# Shaping a nanobody against a branched-chain amino acid ABC transporter substrate-binding protein

Target sequence: MSIEDTNKIDMIGILKNNESVISLGITDHLSWNDEINNHLFLLQEKINSYLRFIESGEIYESFPTAKGKVDFLIEVFFQYKIPQECINFLDKVNELLSSTNIRLRYEETDNC

Starting nanobody (VHH): EVQLVESGGGVVQPGGSLRLSCAASGFTIRLSNMYWYRQAAGIERELIASINARGKINYADSVKGRFTISRDNSENTMYLQMNSLRAEDTGLYYCVKKSLMLTGRLETGDVWGQGTLVTVSS

The predicted pose of the binder on its target:
Amino acid sequence: MSIEDTNKIDMIGILKNNESVISLGITDHLSWNDEINNHLFLLQEKINSYLRFIESGEIYESFPTAKGKVDFLIEVFFQYKIPQECINFLDKVNELLSSTNIRLRYEETDNC
Amino acid sequence: EVQLVESGGGVVQPGGSLRLSCAASGFTIRLSNMYWYRQAAGIERELIASINARGKINYADSVKGRFTISRDNSENTMYLQMNSLRAEDTGLYYCVKKSLMLTGRLETGDVWGQGTLVTVSS
């Protein structure tokens, strides 16, 4: 599981403190030291796969608990600190999603 | 796989009414930003009504108060109720879905139906 598996949903469930929201998680384990553009392309395609999964309605067939729910949260969990290029990309994604019921957030995890 | 099929166009007298339908397949209309456009001969396409995924509705001034956009989520269909029709409402009417698929420049292409013709004439 990871952004390298662009056709897989890494995590899916009900948001802990708001049962009306379906939560979907992306895990990104890749460092940003090399090939930033390739990494952003993988992230873009992973997000597209999630958006397609939601918009097509496949989410309701694959995760029947989602039936009747129309609010979605996509969270990206980055293992490494993200560069400005990624921040700019995610800001643009949030602009595109602002008129929809889909939100995107991210978290950077601490490296030991 | 995403398709939009308009129907309900026809010939109607001034002051009459028509209801247009936009049947959607390959996506869930409830989760999408949807639009009605129209195009009269020799004129650029005009955005006349929209309903976004959050249910916010907007109308062009030229149709406000006469047209009503709605959707039926159980039938995956969007509607445009057109009342008090005028000769200037004549044109080809399109339903449009906002694409959310990201590209390398983060520009998206909208999906358009083939259109349904509305003719308002006496």
């Amino acid at each position: 599981m990871s952004i390298e598996d662009t056709n897989k949903i890494d995590m899916i469930g009900i948001l802990k403190n708001n049962e009306s929201v379906i939560s979907l998680g992306i895990t990104d384990h890749l460092s940003w030291n090399d090939e930033i553009n390739n990494h952003l392309f993988l992230l873009q395609e992973k997000i597209n796969s999630y958006l397609r999964f939601i918009e097509s309605g496949e989410i309701y067939e694959s995760f029947p608990t989602a039936k009747g729910k129309v609010d979605f949260l996509i969270e990206v969990f980055f293992q490494y600190k993200i560069p400005q290029e990624c921040i700019n990309f995610l800001d643009k994604v949030n602009e595109l999603l602002s008129s929809t019921n889909i939100r995107l957030r991210y978290e950077e995890t601490d490296n030991c | 796989e995403v398709q939009l099929v308009e129907s309900g166009g026809g010939v109607v007298q001034p002051g009459g009414s028509l209801r247009l339908s936009c049947a959607a397949s390959g996506f869930t209309i409830r989760l999408s930003n949807m639009y009605w456009y129209r195009q009269a001969a020799g004129i650029e396409r005009e955005l006349i009504a929209s309903i976004n995924a959050r249910g916010k509705i907007n109308y062009a001034d030229s149709v406000k108060g006469r047209f009503t956009i709605s959707r039926d989520n159980s039938e995956n269909t969007m509607y445009l109720q057109m009342n008090s029709l005028r000769a200037e409402d004549t044109g080809l009417y399109y339903c449009v879905k906002k694409s959310l698929m990201l590209t390398g420049r983060l520009e998206t292409g909208d999906v358009w139906g083939q259109g349904t013709l509305v003719t308002v004439s006496s």

The site on this substrate-binding protein is largely helical. One stretch of the target presents Q44, N48, L51, R52, I54 and E55; another presents F89, K92, V93 and L96 and leads into a loop at S99 and T100. Target Y60, V70 and F72 offer further nonpolar surface. Residues are numbered sequentially along each chain, without an antibody numbering scheme.

In the starting binder, CDR1 lies against target I54, E55, V70 and F72, and CDR2 covers the S99 loop. CDR3 spans both helical stretches, its K97 forming a salt bridge with target E55. All structures here, and all verdicts on whether a change helps, harms or preserves binding, come from computation rather than measurement.

## 1. G26I, F27D, N52G

With G26I and F27D in CDR1 and N52G in CDR2, predicted affinity decreases sharply. Binder G26 originally grazes target S56, F27 grazes E55 and S56, and N52 rests on S99. The mutant cannot be placed reliably, so its contacts are unknown. An aspartate near target E55 may be repelled, and losing the phenylalanine may unsettle CDR1.

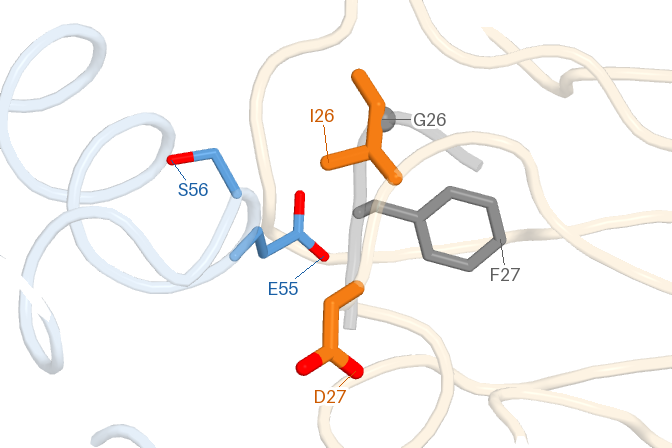
G26I and F27D overlaid on the earlier pose near target E55 and S56, with old side chains gray, new ones orange and target residues blue. Each close-up shows one of several predicted models, with close polar atoms joined by dashes; the description keeps to bonds found in a majority of the models.

## 2. A53H, R54H, T103Y

The mutant combining A53H and R54H in CDR2 with T103Y in CDR3 ranks far worse than the starting design. Binder A53 and R54 originally sit against target T100, with R54 also touching S99 and hydrogen bonding to the T100 backbone. Binder T103 only brushes target Q44. No dependable pose emerges; the rings may fit poorly, but none can be blamed individually.

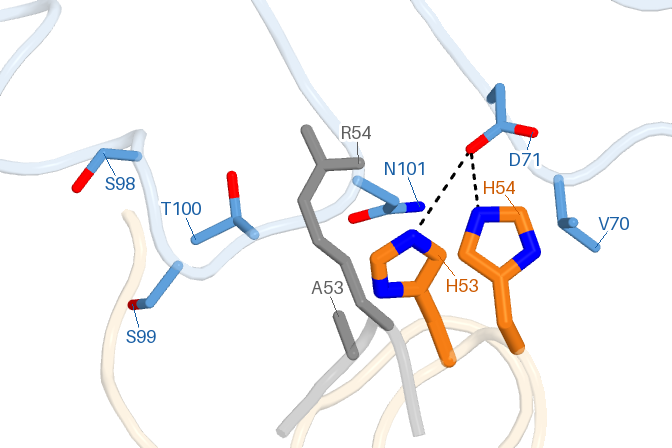
A53H and R54H beside target S98, S99, T100 and N101.

## 3. G26R, S32G, R54S

G26R and S32G in CDR1, together with R54S in CDR2, make the modelled interaction weaker. Binder G26 and S32 start with marginal contacts to target S56 and E55, respectively. The new pose is uncertain, but serine is probably too short to cover target S99 and T100 as R54 does.

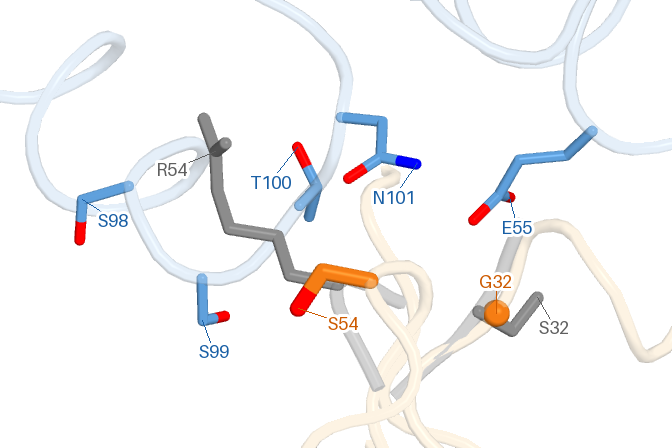
R54S and S32G with target E55 and the segment from S98 to N101.

## 4. G26S, N33L, T103L

When CDR1 takes G26S and N33L and CDR3 takes T103L, the modelled interface deteriorates. Of the original residues, only binder N33 makes a substantial contact, a hydrogen bond to target S99. A leucine side chain cannot supply that bond, a plausible cost, although there is no trustworthy pose to confirm it.

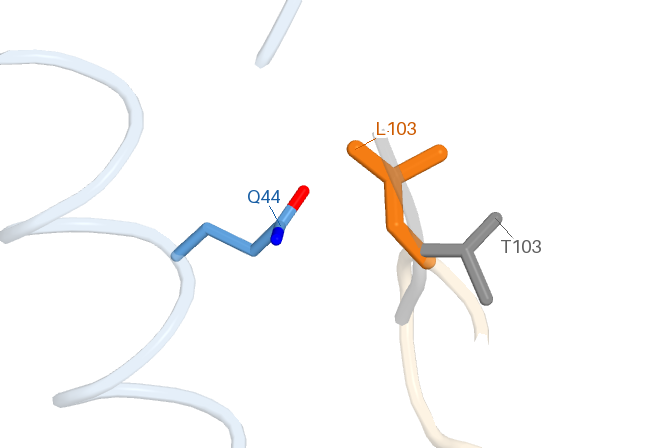
T103L next to target Q44.

## 5. S32N, T103L, L106Y

S32N in CDR1 plus T103L and L106Y in CDR3 bring a large decrease in predicted affinity. Binder S32 and T103 lie at the fringe of the interface, whereas L106 nestles against target F89 and K92. Tyrosine may be too large or polar for that spot, though the mutant's placement is unresolved.

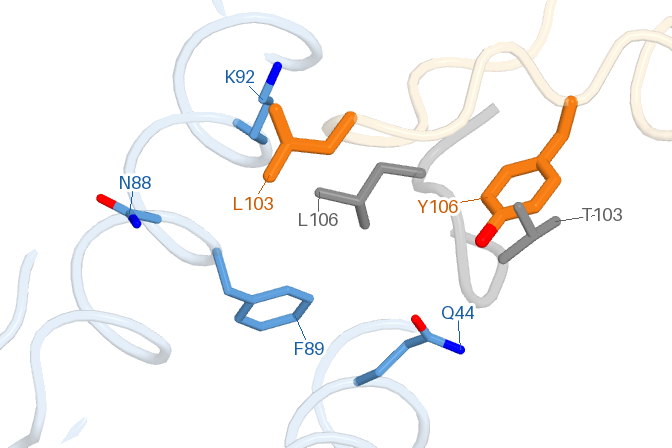
L106Y and T103L superimposed on the earlier pose, with target Q44, F89 and K92.

## 6. T28R, R30F, L31F

Carrying T28R, R30F and L31F, all in CDR1, this mutant ranks worse. Binder R28 keeps the main-chain hydrogen bond with target E55 and leans on that residue, but loses threonine's additional bond. F30 contacts target V70 as R30 does. L31 fits against target I54, V70 and F72, while F31 meets Y60 and F72, suggesting that the ring sits differently in this nonpolar patch. Binder R54 also comes near target R103, where like charges may add a penalty.

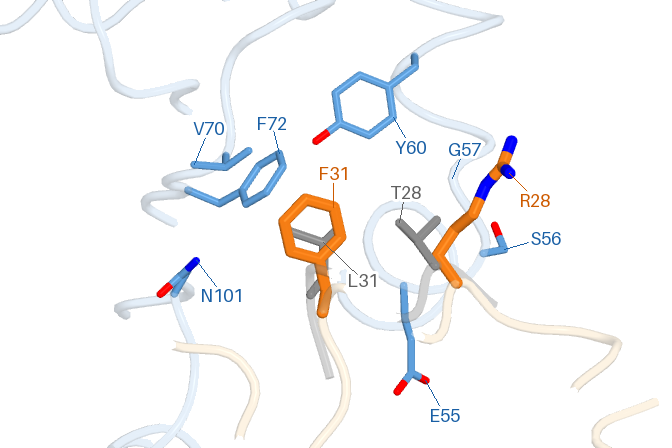
L31F and T28R among target E55, Y60, V70 and F72.

## 7. F27H, S32R, L106G

After F27H and S32R in CDR1 and L106G in CDR3, the modelled interaction gets much weaker, and the starting design remains the best so far. Binder F27 and S32 originally just skim target E55. No convincing pose is found, but glycine has no side chain to replace leucine against target F89 and K92, and it may also loosen CDR3.

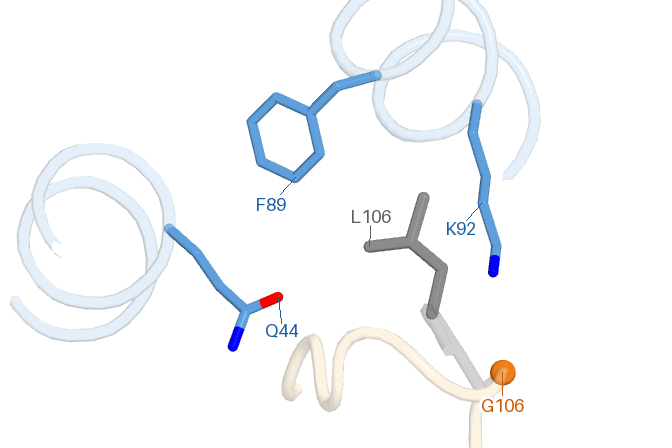
L106G facing target Q44, F89 and K92.

## 8. N52D, R54K

With N52D and R54K in CDR2, predicted affinity increases, and this mutant becomes the best design so far. Binder D52 rests on target S99 as asparagine does. K54 still covers target S99 and T100, but its hydrogen bond goes to the backbone of S98 instead of T100. The pair also makes CDR2 less positive, which might suit the nearby target R103. Neither substitution can be credited alone.

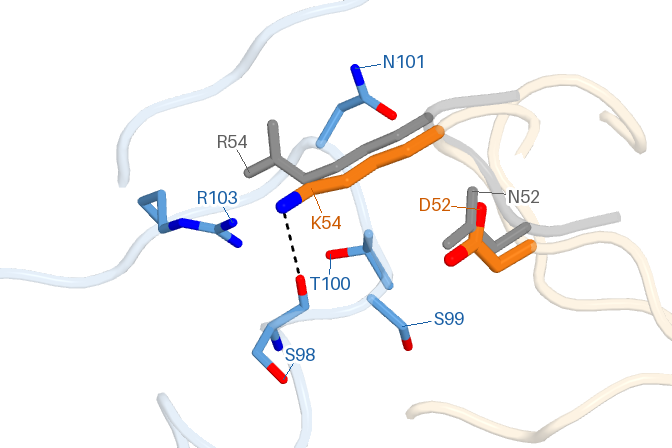
R54K and N52D alongside target S98, S99, T100 and R103.

## 9. K98P, L100D, R105L

Under the CDR3 substitutions K98P, L100D and R105L, the modelled interface deteriorates severely. Beforehand, binder L100 lies against target E55 and T100, K98 grazes E55, and R105 has no persistent partner. The mutant lacks a reliable pose. Aspartate would put negative charge beside target E55, and proline could distort the base of the loop.

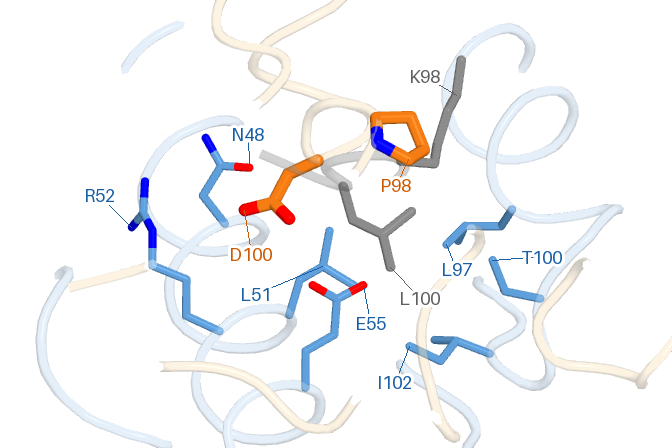
L100D and K98P near target L51, E55, L97 and T100.

## 10. M101Y, L102D

M101Y and L102D in CDR3 leave the modelled interaction far weaker. Binder Y101 preserves methionine's contacts with target N48, L51 and R52. L102, however, packs against target Q44, I47, N48 and V93 and bonds through its backbone to Q44 and N48, whereas D102 scarcely reaches N48. Placing a charge on this partly nonpolar surface is the likelier cause.

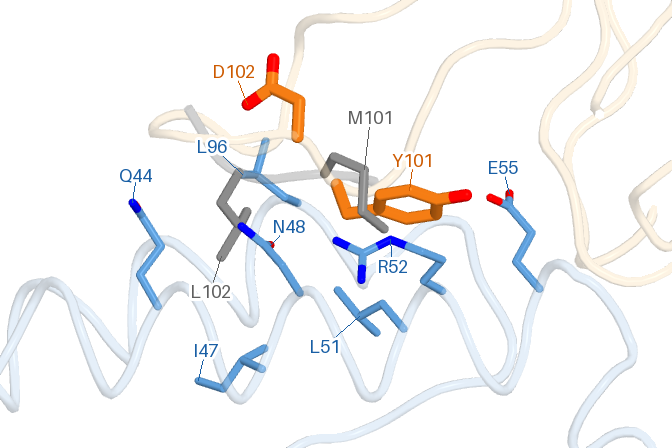
M101Y and L102D with target Q44, I47, N48, L51 and R52.

## 11. D52N, K54R, R105G

Reverting CDR2 through D52N and K54R, while adding R105G in CDR3, gives a mutant that ranks worse. Binder N52 touches target S99 more lightly than D52, and position 105 has no lasting contact in either form. R54 hydrogen bonds to the backbones of target S98 and T100, so a bond to S98 seems insufficient to explain the advantage of the D52 and K54 pair, which is retained.

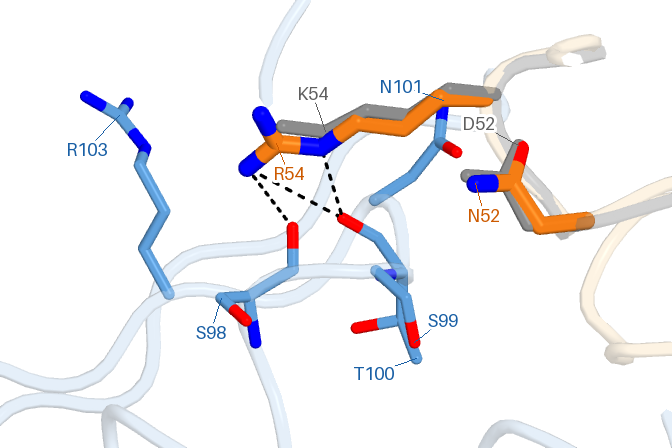
K54R and D52N beside target S98, S99, T100 and R103.

## 12. R30V, N33L, L100I

With R30V and N33L in CDR1 and L100I in CDR3, predicted affinity decreases steeply. Binder V30 loses arginine's contact with target V70, and L33 gives up the hydrogen bond to S99. I100 stays on target E55 but exchanges T100 for L51. Elsewhere, binder K54 stops packing against target S99, and L102 loses its bond to Q44. Both mutants containing N33L fare poorly, which suggests a role for asparagine without isolating it.

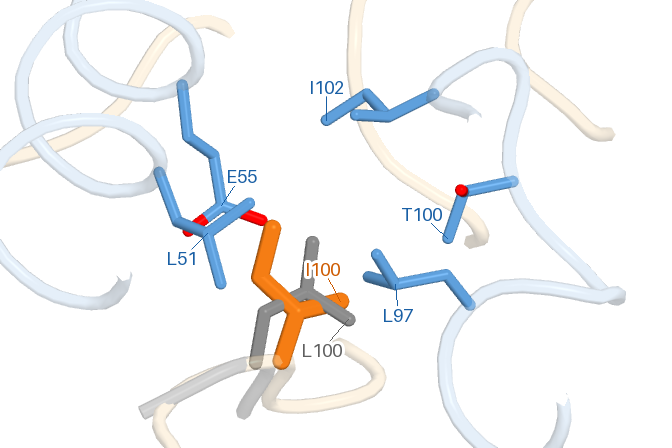
L100I among target L51, E55, L97 and T100.

## 13. T28V, M101I, G104P

When T28V in CDR1 joins M101I and G104P in CDR3, the modelled interface improves, and all three are carried forward. Binder V28 keeps only the main-chain bond with target E55. I101 holds target N48 and R52 but leaves L51, and P104 brushes F41 as well as Q44.

The gains appear mainly at other positions: binder F27 settles onto target E55, the T103 backbone bonds to Q44, and L106 regains contact with F89. Proline and the β-branched residues restrict backbone motion, so they may hold the loops in a more suitable shape.

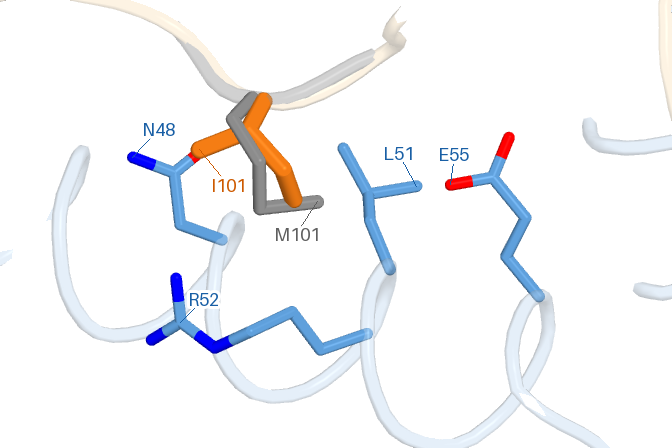
M101I with target N48, L51, R52 and E55.

## 14. I29V, T108L, D110L

I29V in CDR1 with T108L and D110L in CDR3 makes the modelled interaction stronger, giving a new best design so far. Binder T108 hardly reaches target L96, whereas L108 packs against it. Positions 29 and 110 have no consistent target contact before or after.

Binder L100 gains a backbone hydrogen bond to target E55 while leaving L97 and T100. Binder L102 picks up target L51, and K97 loses its packing against E55 but keeps the salt bridge. The new leucine pairing is a reasonable explanation, though indirect effects of the other substitutions may contribute.

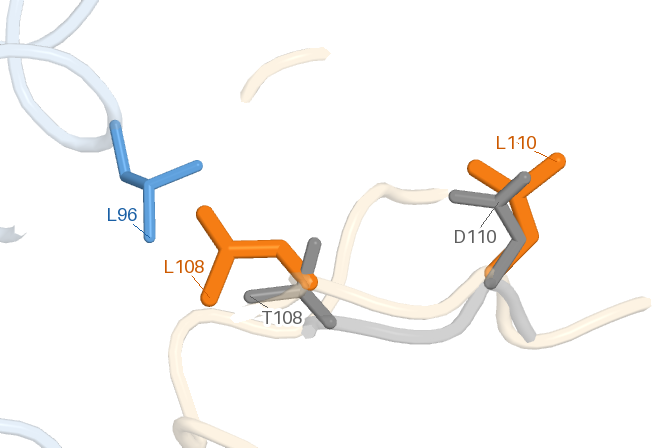
T108L and D110L shown with target L96.

## 15. D52N, I101V

D52N in CDR2 and I101V in CDR3 leave predicted affinity about the same, and neither is adopted. Binder N52 has a looser contact with target S99. The shorter V101 only grazes target N48, where isoleucine lies against N48 and R52. The backbone bonds from binder L100 to target E55 and from binder T103 to target Q44 disappear, while L102 gains target I47. The contacts do not explain why these losses cost so little.

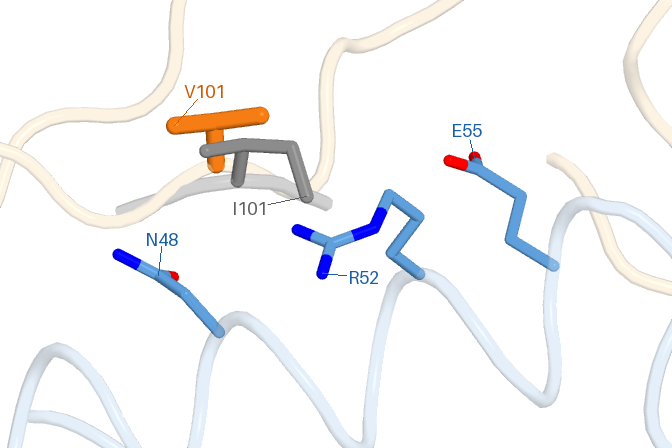
I101V near target N48, R52 and E55.

## 16. K54L, K56S

The CDR2 mutant with K54L and K56S ranks about level with the best design so far, which stays in place. Binder L54 loses lysine's hydrogen bond to target S98, but still covers S99 and T100 and adds N101. Position 56 makes no stable contact either way. Added packing may offset the lost bond, or that bond may matter little.

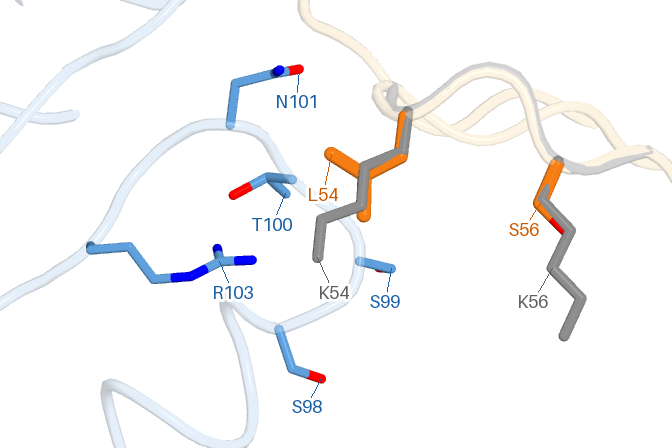
K54L and K56S with target S98, S99, T100 and N101.

## 17. V28I, K54L

With V28I in CDR1 and K54L in CDR2, the modelled interaction is essentially unchanged in strength, and the pair is not kept. Binder I28 preserves the main-chain bond with target E55 and reaches G57. L54 again trades the bond to target S98 for contact with N101. Binder R30 gains a hydrogen bond to target N101, while L100 loses its bond to E55. These shifts may roughly cancel.

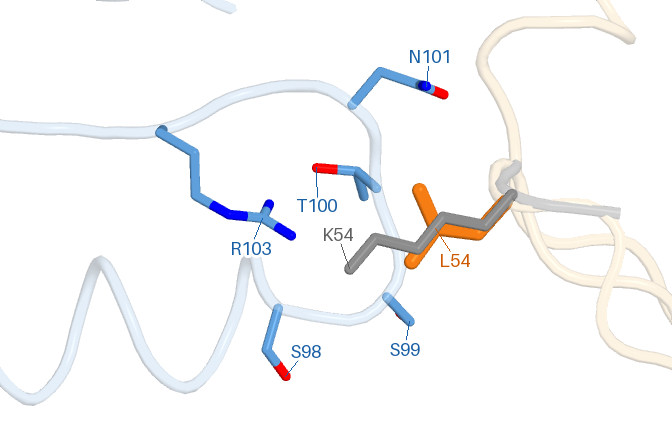
K54L beside target S98, S99, T100 and N101.

## The final design and what the target favors

Mutant 14 is the best overall and ranks far better than the start, with a confidently predicted interface. It carries T28V, I29V, N52D, R54K, M101I, G104P, T108L and D110L.

Final nanobody: EVQLVESGGGVVQPGGSLRLSCAASGFVVRLSNMYWYRQAAGIERELIASIDAKGKINYADSVKGRFTISRDNSENTMYLQMNSLRAEDTGLYYCVKKSLILTPRLELGLVWGQGTLVTVSS

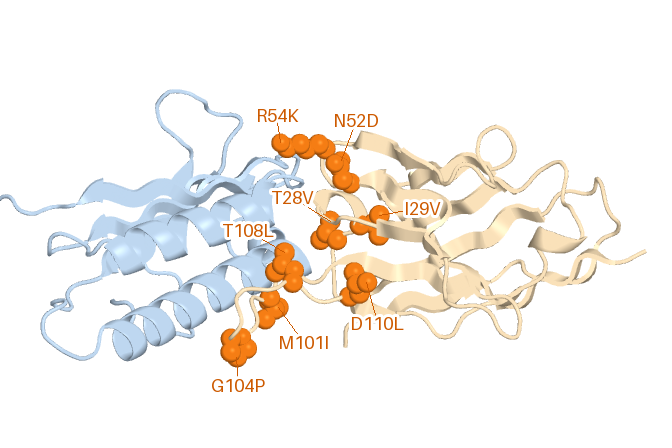
The whole final complex, with the target pale blue, the binder pale orange and side chains that differ from the start as orange spheres.

The predictions favor a largely nonpolar CDR3 across the helices: binder L102 on target Q44, N48, L51 and V93, L106 on F89 and K92, and L108 on L96. Isoleucine or valine is accommodated at binder position 101, and P104 may help shape the loop. Target E55 is a hub, receiving a salt bridge from binder K97, packing from F27 and L100, and backbone hydrogen bonds from V28 and L100.

In CDR1, the models favor valine or isoleucine at 28, a side chain at 30 long enough to reach target V70, leucine at 31 for the patch around target F72, and asparagine at 33 to bond with target S99. In CDR2, small A53 rests on target T100, and D52 with K54 is preferred to the original pair, although mutants with N52 or L54 can rank equally well.

The predictions disfavor designs that put acidic residues at binder positions 27, 100 or 102, replace L106 with glycine or tyrosine, replace N33 with leucine, or introduce rings at 31, 53 and 54. Each of these appears only alongside other substitutions, so the individual cautions remain inferences.